Engineer: What surface of the target does this nanobody cover? The target is a DinB family protein from Acidobacteriota.

Its sequence is: MIRPETVLESWKTVRQDTAQAVEDFPAAELDFKPVEGMMTFREIVRHILEAGHAIVGMLLDGVENMATPQFRESLQKYMVELPATPDAAALATALRGNMELRSSQLAQRPADFYEQVVTRFDGQQVTRLEMIQFVKEHELTHRAQLFVYLRLKGVVPCTTRRRMAKQQKA

The starting nanobody is: QGQLVESGGGLVQPGGSLRLSCADAGDSLGAYYTAWYRQAPGKERELVARIYFSGVALYADFVKGRFTISRDNAKSTLYLQMNSLKPEDTAMYYCARSDLFDDDVEYWGQGTRVTVSA

Folding the sequences together gives this model.
Amino acid sequence: MIRPETVLESWKTVRQDTAQAVEDFPAAELDFKPVEGMMTFREIVRHILEAGHAIVGMLLDGVENMATPQFRESLQKYMVELPATPDAAALATALRGNMELRSSQLAQRPADFYEQVVTRFDGQQVTRLEMIQFVKEHELTHRAQLFVYLRLKGVVPCTTRRRMAKQQKA
Amino acid sequence: QGQLVESGGGLVQPGGSLRLSCADAGDSLGAYYTAWYRQAPGKERELVARIYFSGVALYADFVKGRFTISRDNAKSTLYLQMNSLKPEDTAMYYCARSDLFDDDVEYWGQGTRVTVSA
Repeated sequence: MIRPETVLESWKTVRQDTAQAVEDFPAAELDFKPVEGMMTFREIVRHILEAGHAIVGMLLDGVENMATPQFRESLQKYMVELPATPDAAALATALRGNMELRSSQLAQRPADFYEQVVTRFDGQQVTRLEMIQFVKEHELTHRAQLFVYLRLKGVVPCTTRRRMAKQQKA
Repeated sequence: QGQLVESGGGLVQPGGSLRLSCADAGDSLGAYYTAWYRQAPGKERELVARIYFSGVALYADFVKGRFTISRDNAKSTLYLQMNSLKPEDTAMYYCARSDLFDDDVEYWGQGTRVTVSA
């Protein structure tokens, strides 16, 4: 039996390393992108934060159908308060604070909340728990991009550093 | 997905105004942001303005209050109101969008030419 608390703990772990990647990236280079057409580092981080905040907000408000013409207008109800050009500290603080807020809110919901089927913006029928897993998967995809951006700037990602430190223990 | 089509470019005198339009024929459900870029001959493309699904707009420093980005979601149309135009604004202007959950790749239109000359 899949338990929502295990999913939430997994997502918290993902977010901790997202926030650490923000703190590890050279603060003067947040507008870096490797090639034209890709998002900048700053934009990817903002995207991770805003997408997760909006989708979970809609789930908590009982939205069951995200495949409507009004979907974009609904997203505007769930804005994160950030400057137009947030610095690394603002981004990291918002990432951590938003995880604490959303995980606290989700932890109070009973099992049948997570079992409810909803319609995704692409028309697929999924449970709310599956939708939360999708939000985590989306963050992981973009966090992988952030780790590539880190390496392009000569910075080893925190997950790799943690593994190397364990391998060096006597 | 879909196709972005820009219009409204043309020849204008310094100090004049133009309104660029970008029609997005695709389904815009899930679009995260839409943007205007420009490219002068021999130069790299540069961001002019971006508007996110939240309504937050960002402008390049060279805009200095002269341009306004807006979006009409019902018509799936992005606008750039360009006032107090300068010869330095002469460029091809492109619209672009990025979808909320599909990837980090921008989709681009074909461009519309703006020429500012006496």

Analyst: It covers several helices and neighboring loops. The target offers charged residues such as E43, E50 and R72, histidines H47 and H138, and hydrophobic side chains including I55, L75, M79, F121 and F134. Numbering runs sequentially along each chain, without an antibody scheme. All structures and outcomes here are computed, not measured. Each trial mutates the template, meaning the best binder so far, and is compared with it.

Engineer: Trial 1 combines S28W, L29M, Y33V and F101L. What do the old residues touch?

Analyst: In CDR1, S28 grazes target R72, while L29 and Y33 rest against target P69 and M39 respectively. In CDR3, F101 sits among target I55, F121, F134 and H138. The set is expected to hurt badly. No reliable binding pose emerges, so the contacts cannot single out a cause.

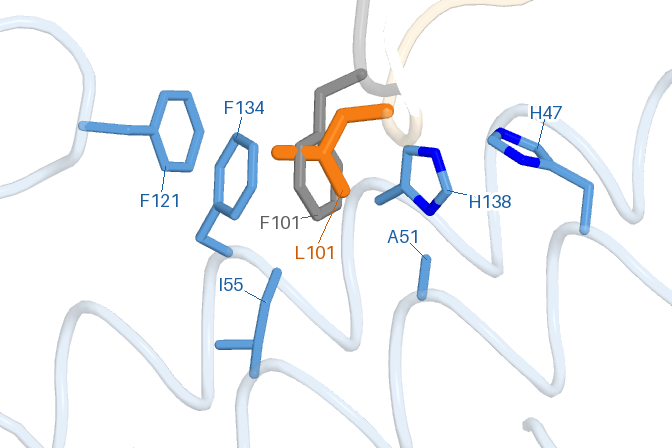
F101L near target I55, F121, F134 and H138, with the old side chain gray, the new one orange and target residues blue. In every panel, a dashed line is a polar contact in that particular model; the description keeps to bonds found in a majority of the models.

Engineer: What about D103P alone in trial 2?

Analyst: Binder D103, in CDR3, has no consistent target partner. The mutation is expected to help, and it enters the template. Proline lies against target M39 and H47, and the backbone hydrogen bond to H47 passes from binder L100 to F101. Binder D27 and S76 gain hydrogen bonds to target R72, though binder Y33 and L58 lose packing. Proline probably steadies the loop while supplying a small nonpolar surface.

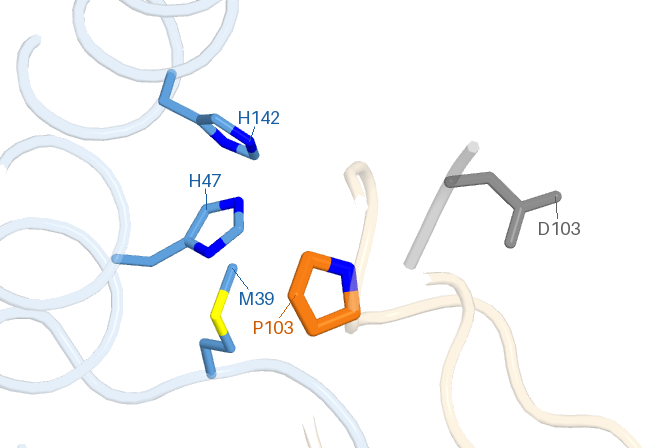
D103P beside target M39, H47 and H142.

Engineer: Trial 3 is R50D. What does that arginine do?

Analyst: It forms a salt bridge from CDR2 to target E43. Reversing its charge is expected to hurt severely, and the binder has no dependable placement. The likely reason is that aspartate removes the attraction and sets two negative charges near each other.

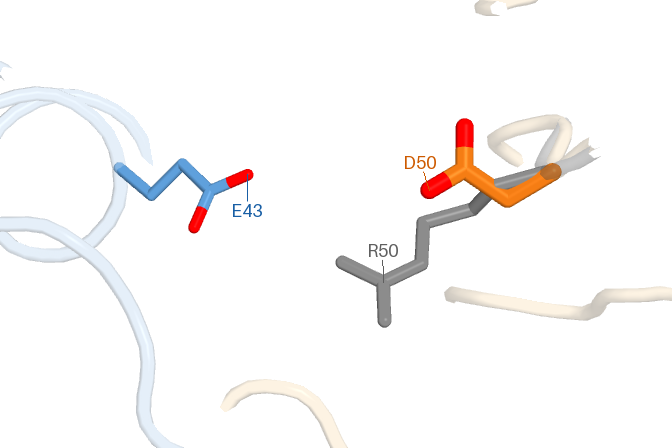
R50D with target E43.

Engineer: How does trial 4 go, with G30F, A31S, L100M and F101R?

Analyst: Binder G30 and A31 only brush target R72, and binder L100 contacts target F71 and L75. Binder F101 occupies its hydrophobic patch, with backbone hydrogen bonds to target H47, H138 and H142. Together the mutations are expected to hurt greatly, leaving no convincing complex. Burying arginine among nonpolar side chains is a plausible cost, though nothing isolates it.

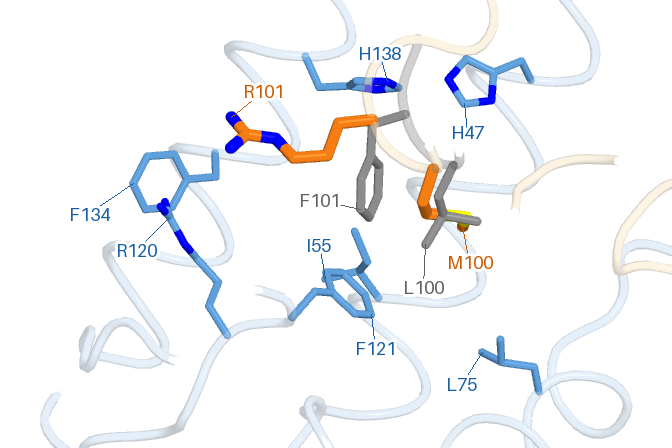
F101R and L100M with target I55, L75, F121 and F134.

Engineer: Trial 5 brings G30Y, Y32R and S54N.

Analyst: Binder Y32 leans on target H47 and hydrogen bonds to target E50. Binder G30 skims target R72, and S54, in CDR2, skims target E50 and M79. This combination is expected to hurt a great deal, and its pose is uncertain. Losing the aromatic ring may matter, as may replacing a flexible glycine with something bulky.

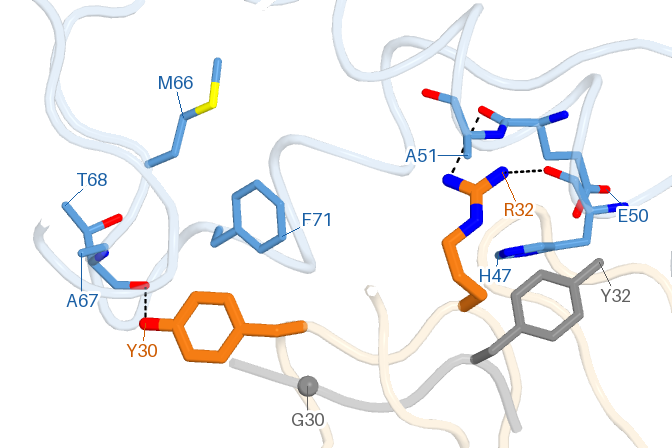
Y32R and G30Y with target H47, E50 and F71.

Engineer: And D104M, in trial 6?

Analyst: D104, in CDR3, touches target M38 and M39, hydrogen bonding to the M39 backbone and to target Q145. Methionine is expected to hurt. No trustworthy pose results, but methionine cannot reproduce a carboxylate's hydrogen bonds, which suggests that this edge of the site prefers a polar side chain.

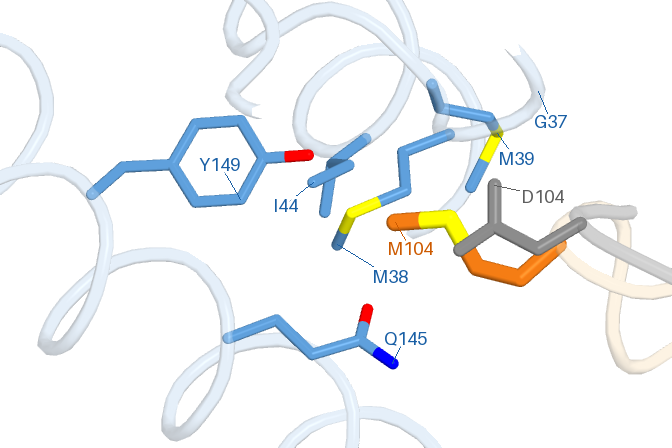
D104M near target M38, M39 and Q145.

Engineer: Trial 7 exchanges hydrophobic residues through F53I, L100F and F101L. What follows?

Analyst: F53, in CDR2, lies against target E50 and L75. Binder L100 meets target F71 and L75, and binder F101 meets target I55, F121, F134 and H138. The trio is expected to help greatly, and all three join the template.

Binder I53 now contacts target L75 and M79, keeping the backbone hydrogen bond to target Q76. Binder F100 adds target A51, I55 and F121, while binder L101 gives up I55 but retains the other contacts. Binder Y32 loses its bond to target E50 and reaches target L75. The side chains may share the hydrophobic surface more comfortably, but the credit belongs to the group.

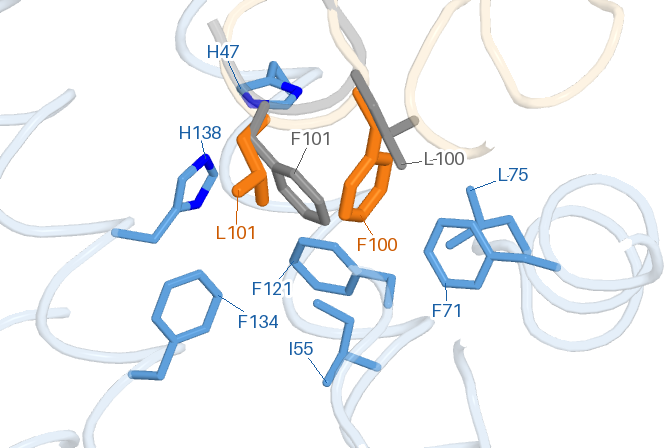
F101L and L100F among target I55, F71, L75, F121 and F134.

Engineer: What happens with Y32E, F100G and V105Q in trial 8?

Analyst: Binder Y32 now touches target R72 and L75, binder F100 spans the hydrophobic patch, and binder V105 pairs backbone to backbone with target G37. These mutations are expected to hurt heavily, with no settled pose. Glycine removes a large nonpolar side chain and loosens CDR3, a likely contributor alongside the two polar replacements.

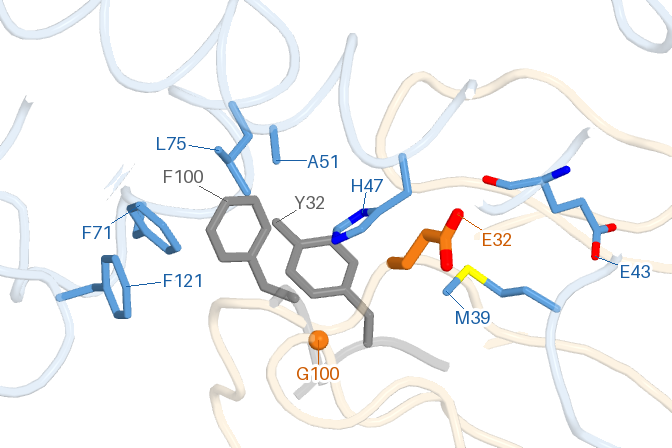
Y32E and F100G with target H47, A51, F71, L75 and F121.

Engineer: Trial 9 makes G30A, A31G, F100L and D104E. Where does that lead?

Analyst: Binder G30 has no stable contact, and A31 makes a backbone hydrogen bond to target R72. Binder F100 covers target A51, I55, F71, L75 and F121, while binder D104 holds target M38 and M39. The four are expected to help, and they are carried into the template.

The pose shifts. Binder A30 meets target E73, binder G31 makes only glancing contact, and binder E104 rests on target M39. Binder L100 contacts target E50, A51, L75 and M79, with a backbone hydrogen bond to target H47. Elsewhere, binder Y33 gains target E50, and binder Y52 bonds to the backbone of target A84. The benefit may come from this reseating as a whole, so it does not show that leucine alone beats phenylalanine.

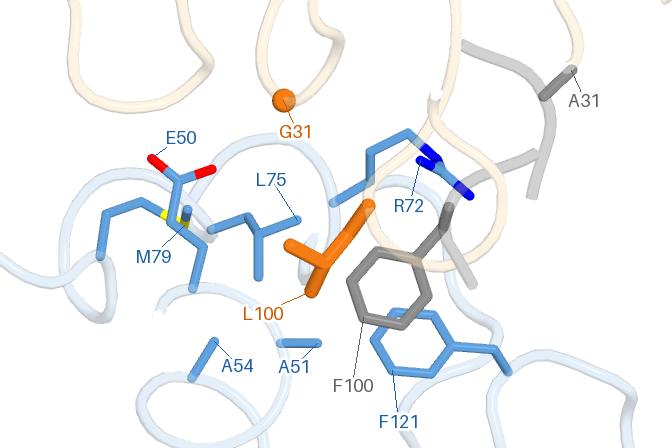
F100L and A31G with target E50, A51, R72, L75 and M79.

Engineer: Trial 10 has G31L, Y32F and G55N.

Analyst: Binder Y32 rests on target R72. The glycines make faint contacts, G31 with target R72 and L75, and G55 with target Q76. The changes are expected to hurt considerably. Binder L31 takes up target R72 and binder F32 moves to target H47, while binder A30 loses target E73 and binder Y52 loses target A84. Added bulk may displace the loops, at a cost that new hydrogen bonds elsewhere do not repay.

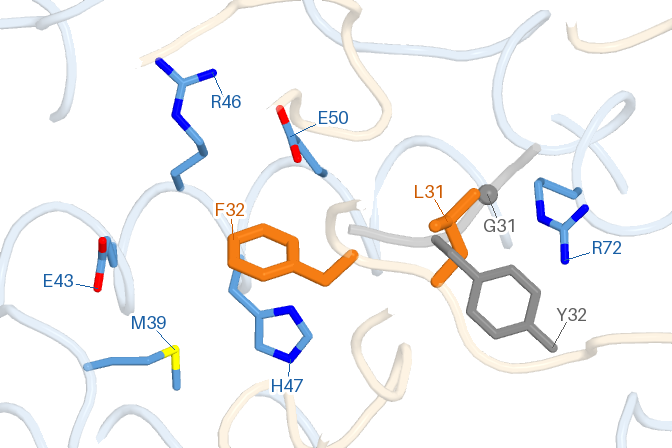
Y32F and G31L with target H47, E50 and R72.

Engineer: How do I53H, A57L and L58I, all in CDR2, fare in trial 11?

Analyst: Binder I53 sits against target L75 and M79. Binder L58 contacts target A84, which binder A57 just reaches. This set is expected to hurt sharply. The binder shifts, its H53 meets target E50, and positions 57 and 58 have no lasting contact. Lost nonpolar packing at both spots is the probable explanation.

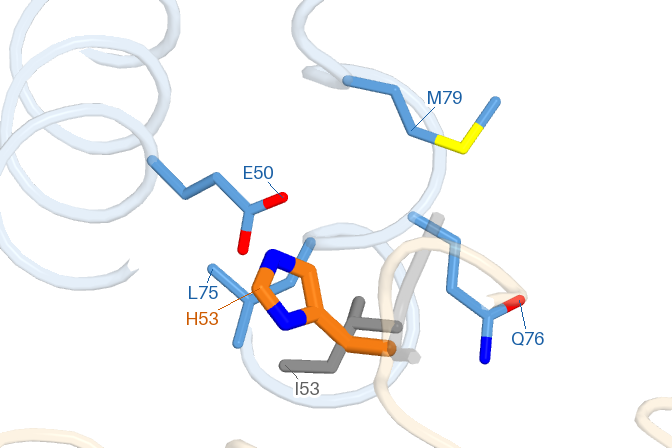
I53H near target E50, L75, Q76 and M79.

Engineer: For trial 12, what do A30R, S54L and L101F do?

Analyst: Binder A30 touches target E73, and binder L101 touches target F121 and F134. Binder S54 contacts target M79, with a backbone hydrogen bond to target Q76. On balance the mutations are expected to hurt. Binder R30 gains a salt bridge to target E73, and binder L54 lies along target Q76, M79 and E81. However, binder F101 moves to target A51, I55 and F71, and binder Y52 loses its bond to target A84. Disturbed contacts seem to outweigh the added charge pairing.

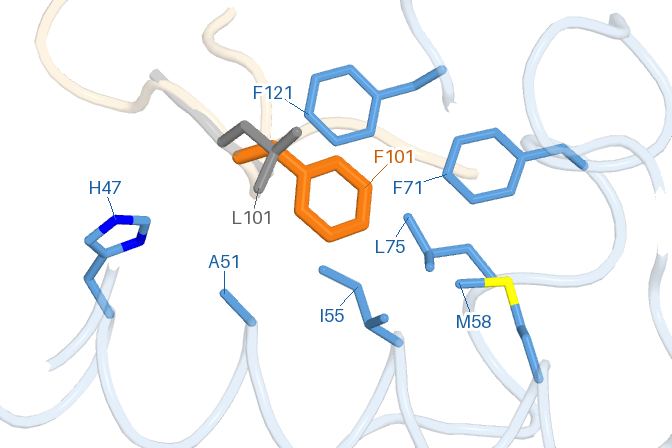
L101F with target A51, I55, F71 and F121.

Engineer: Trial 13 combines A30S, G31A, Y33D and P103I.

Analyst: Binder Y33 hydrogen bonds to target E50, and binder P103 lies on target H47. Binder A30 meets target E73, with binder G31 brushing target R72 and L75. The combination is expected to hurt by a wide margin. Although binder I103 keeps target H47 and binder A31 reaches target R72, binder S30 disengages. Binder D33 puts a negative charge beside target E50, and that repulsion is a likely contributor.

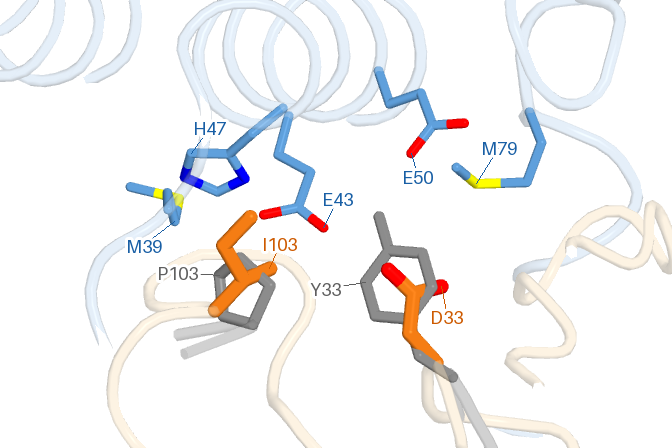
P103I and Y33D near target M39, H47 and E50.

Engineer: What of A30S, I53M, A57T and L101F in trial 14?

Analyst: In that order, the old residues touch target E73, the L75 and M79 pair, A84 faintly, and the F121 and F134 pair. Replacing them is expected to hurt. Binder M53 and T57 keep the same partners, but S30 has only light contact. Binder F101 trades target F134 for A51 and I55, and binder Y52 again loses its hydrogen bond. As in trial 12, phenylalanine may fit this pose less well, though neither trial tests it alone.

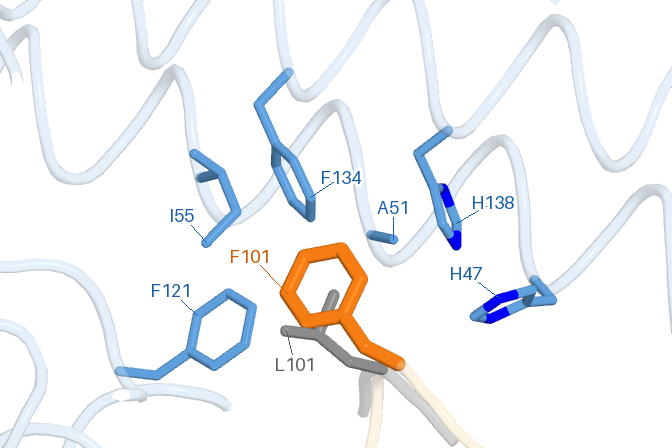
L101F with target A51, I55, F121 and F134.

Engineer: Trial 15 is the single mutation Y52I. What is its effect?

Analyst: Y52, in CDR2, lies against target R46 and A84 and hydrogen bonds to the A84 backbone. Isoleucine is expected to hurt substantially. It keeps only target R46, and the bonds from binder Y33 to target E50 and binder S54 to target Q76 also disappear. Tyrosine's reach and hydroxyl probably hold the neighboring contacts in register.

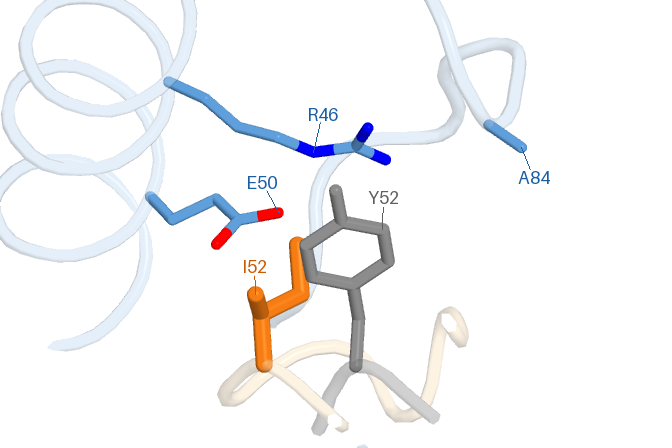
Y52I beside target R46, E50 and A84.

Engineer: And trial 16, with G31S, Y32D and P103D?

Analyst: Binder Y32 contacts target R72, which binder G31 grazes, and binder P103 contacts target H47. These are expected to hurt severely, and no clear pose remains. Undoing the proline that was favored alone in trial 2 probably contributes, as may losing the tyrosine ring.

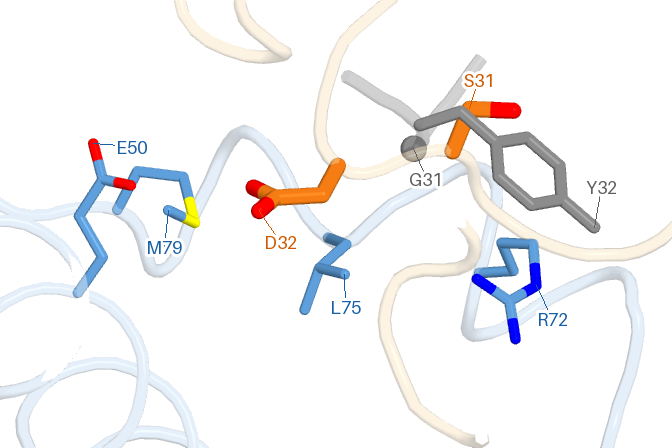
Y32D and G31S with target E50, R72, L75 and M79.

Engineer: Trial 17 makes I53V, S54L, L58D and L100F. How does it compare?

Analyst: Binder I53 and S54 together cover target L75, Q76 and M79, and binder L58 touches target A84. Binder L100 meets target H47, E50, A51, L75 and M79. The set is expected to hurt greatly. Binder V53 and L54 still touch target Q76 and M79, binder D58 hydrogen bonds to target T85, and binder F100 adds target A54. Hydrogen bonds to target H47 and A84 vanish, which may matter, but the contacts do not fully explain so large a drop.

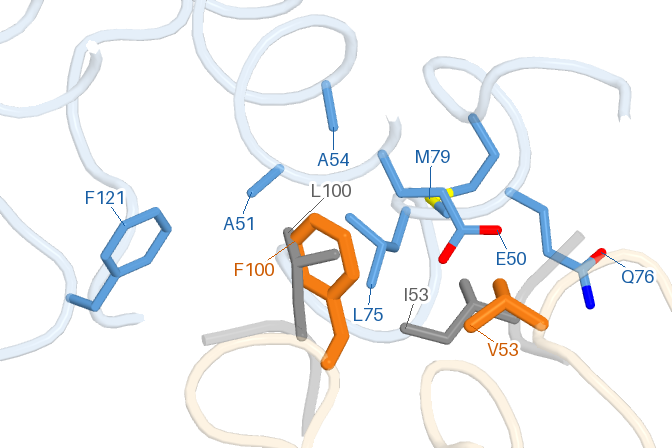
L100F and I53V with target E50, A54, L75, Q76 and M79.

Engineer: Which design is best overall?

Analyst: The template from trial 9, which is predicted to be far better than the start and has a confidently modelled interface. It carries G30A, A31G, F53I, F101L, D103P and D104E, with position 100 back at leucine.

Its sequence is: QGQLVESGGGLVQPGGSLRLSCADAGDSLAGYYTAWYRQAPGKERELVARIYISGVALYADFVKGRFTISRDNAKSTLYLQMNSLKPEDTAMYYCARSDLLDPEVEYWGQGTRVTVSA

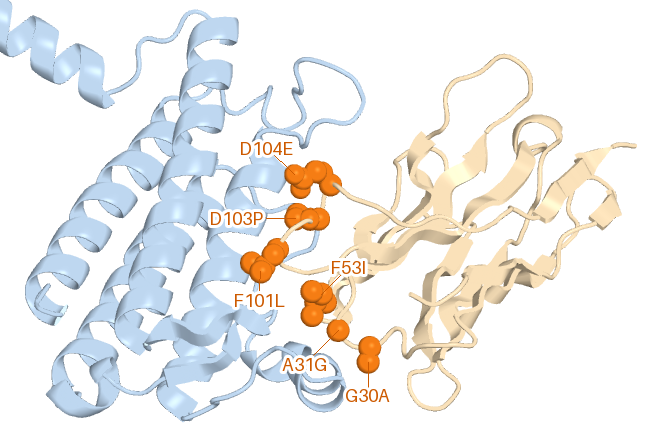
The whole final complex, with the target pale blue, the binder pale orange and side chains that differ from the start as orange spheres.

Engineer: So what does this target want from a binder?

Analyst: Single mutations give the clearest guidance. The predictions favor arginine at binder position 50 facing target E43, tyrosine at 52 reaching the backbone of target A84, and proline at 103 against target H47. At binder 104, aspartate is preferred to methionine, and glutamate appears acceptable.

Grouped mutations suggest, less firmly, nonpolar side chains at binder 53 and 100 for target L75 and M79, and leucine at 101 for target F121 and F134. They also favor small residues at binder 30 and 31, and tyrosines at 32 and 33 for target R72 and E50.

The predictions argue against acids facing target E43 or E50, charge in the hydrophobic patch, and stripping the side chain from binder 100. They also disfavor trading binder Y52's hold on target A84 for new contacts elsewhere, even salt bridges.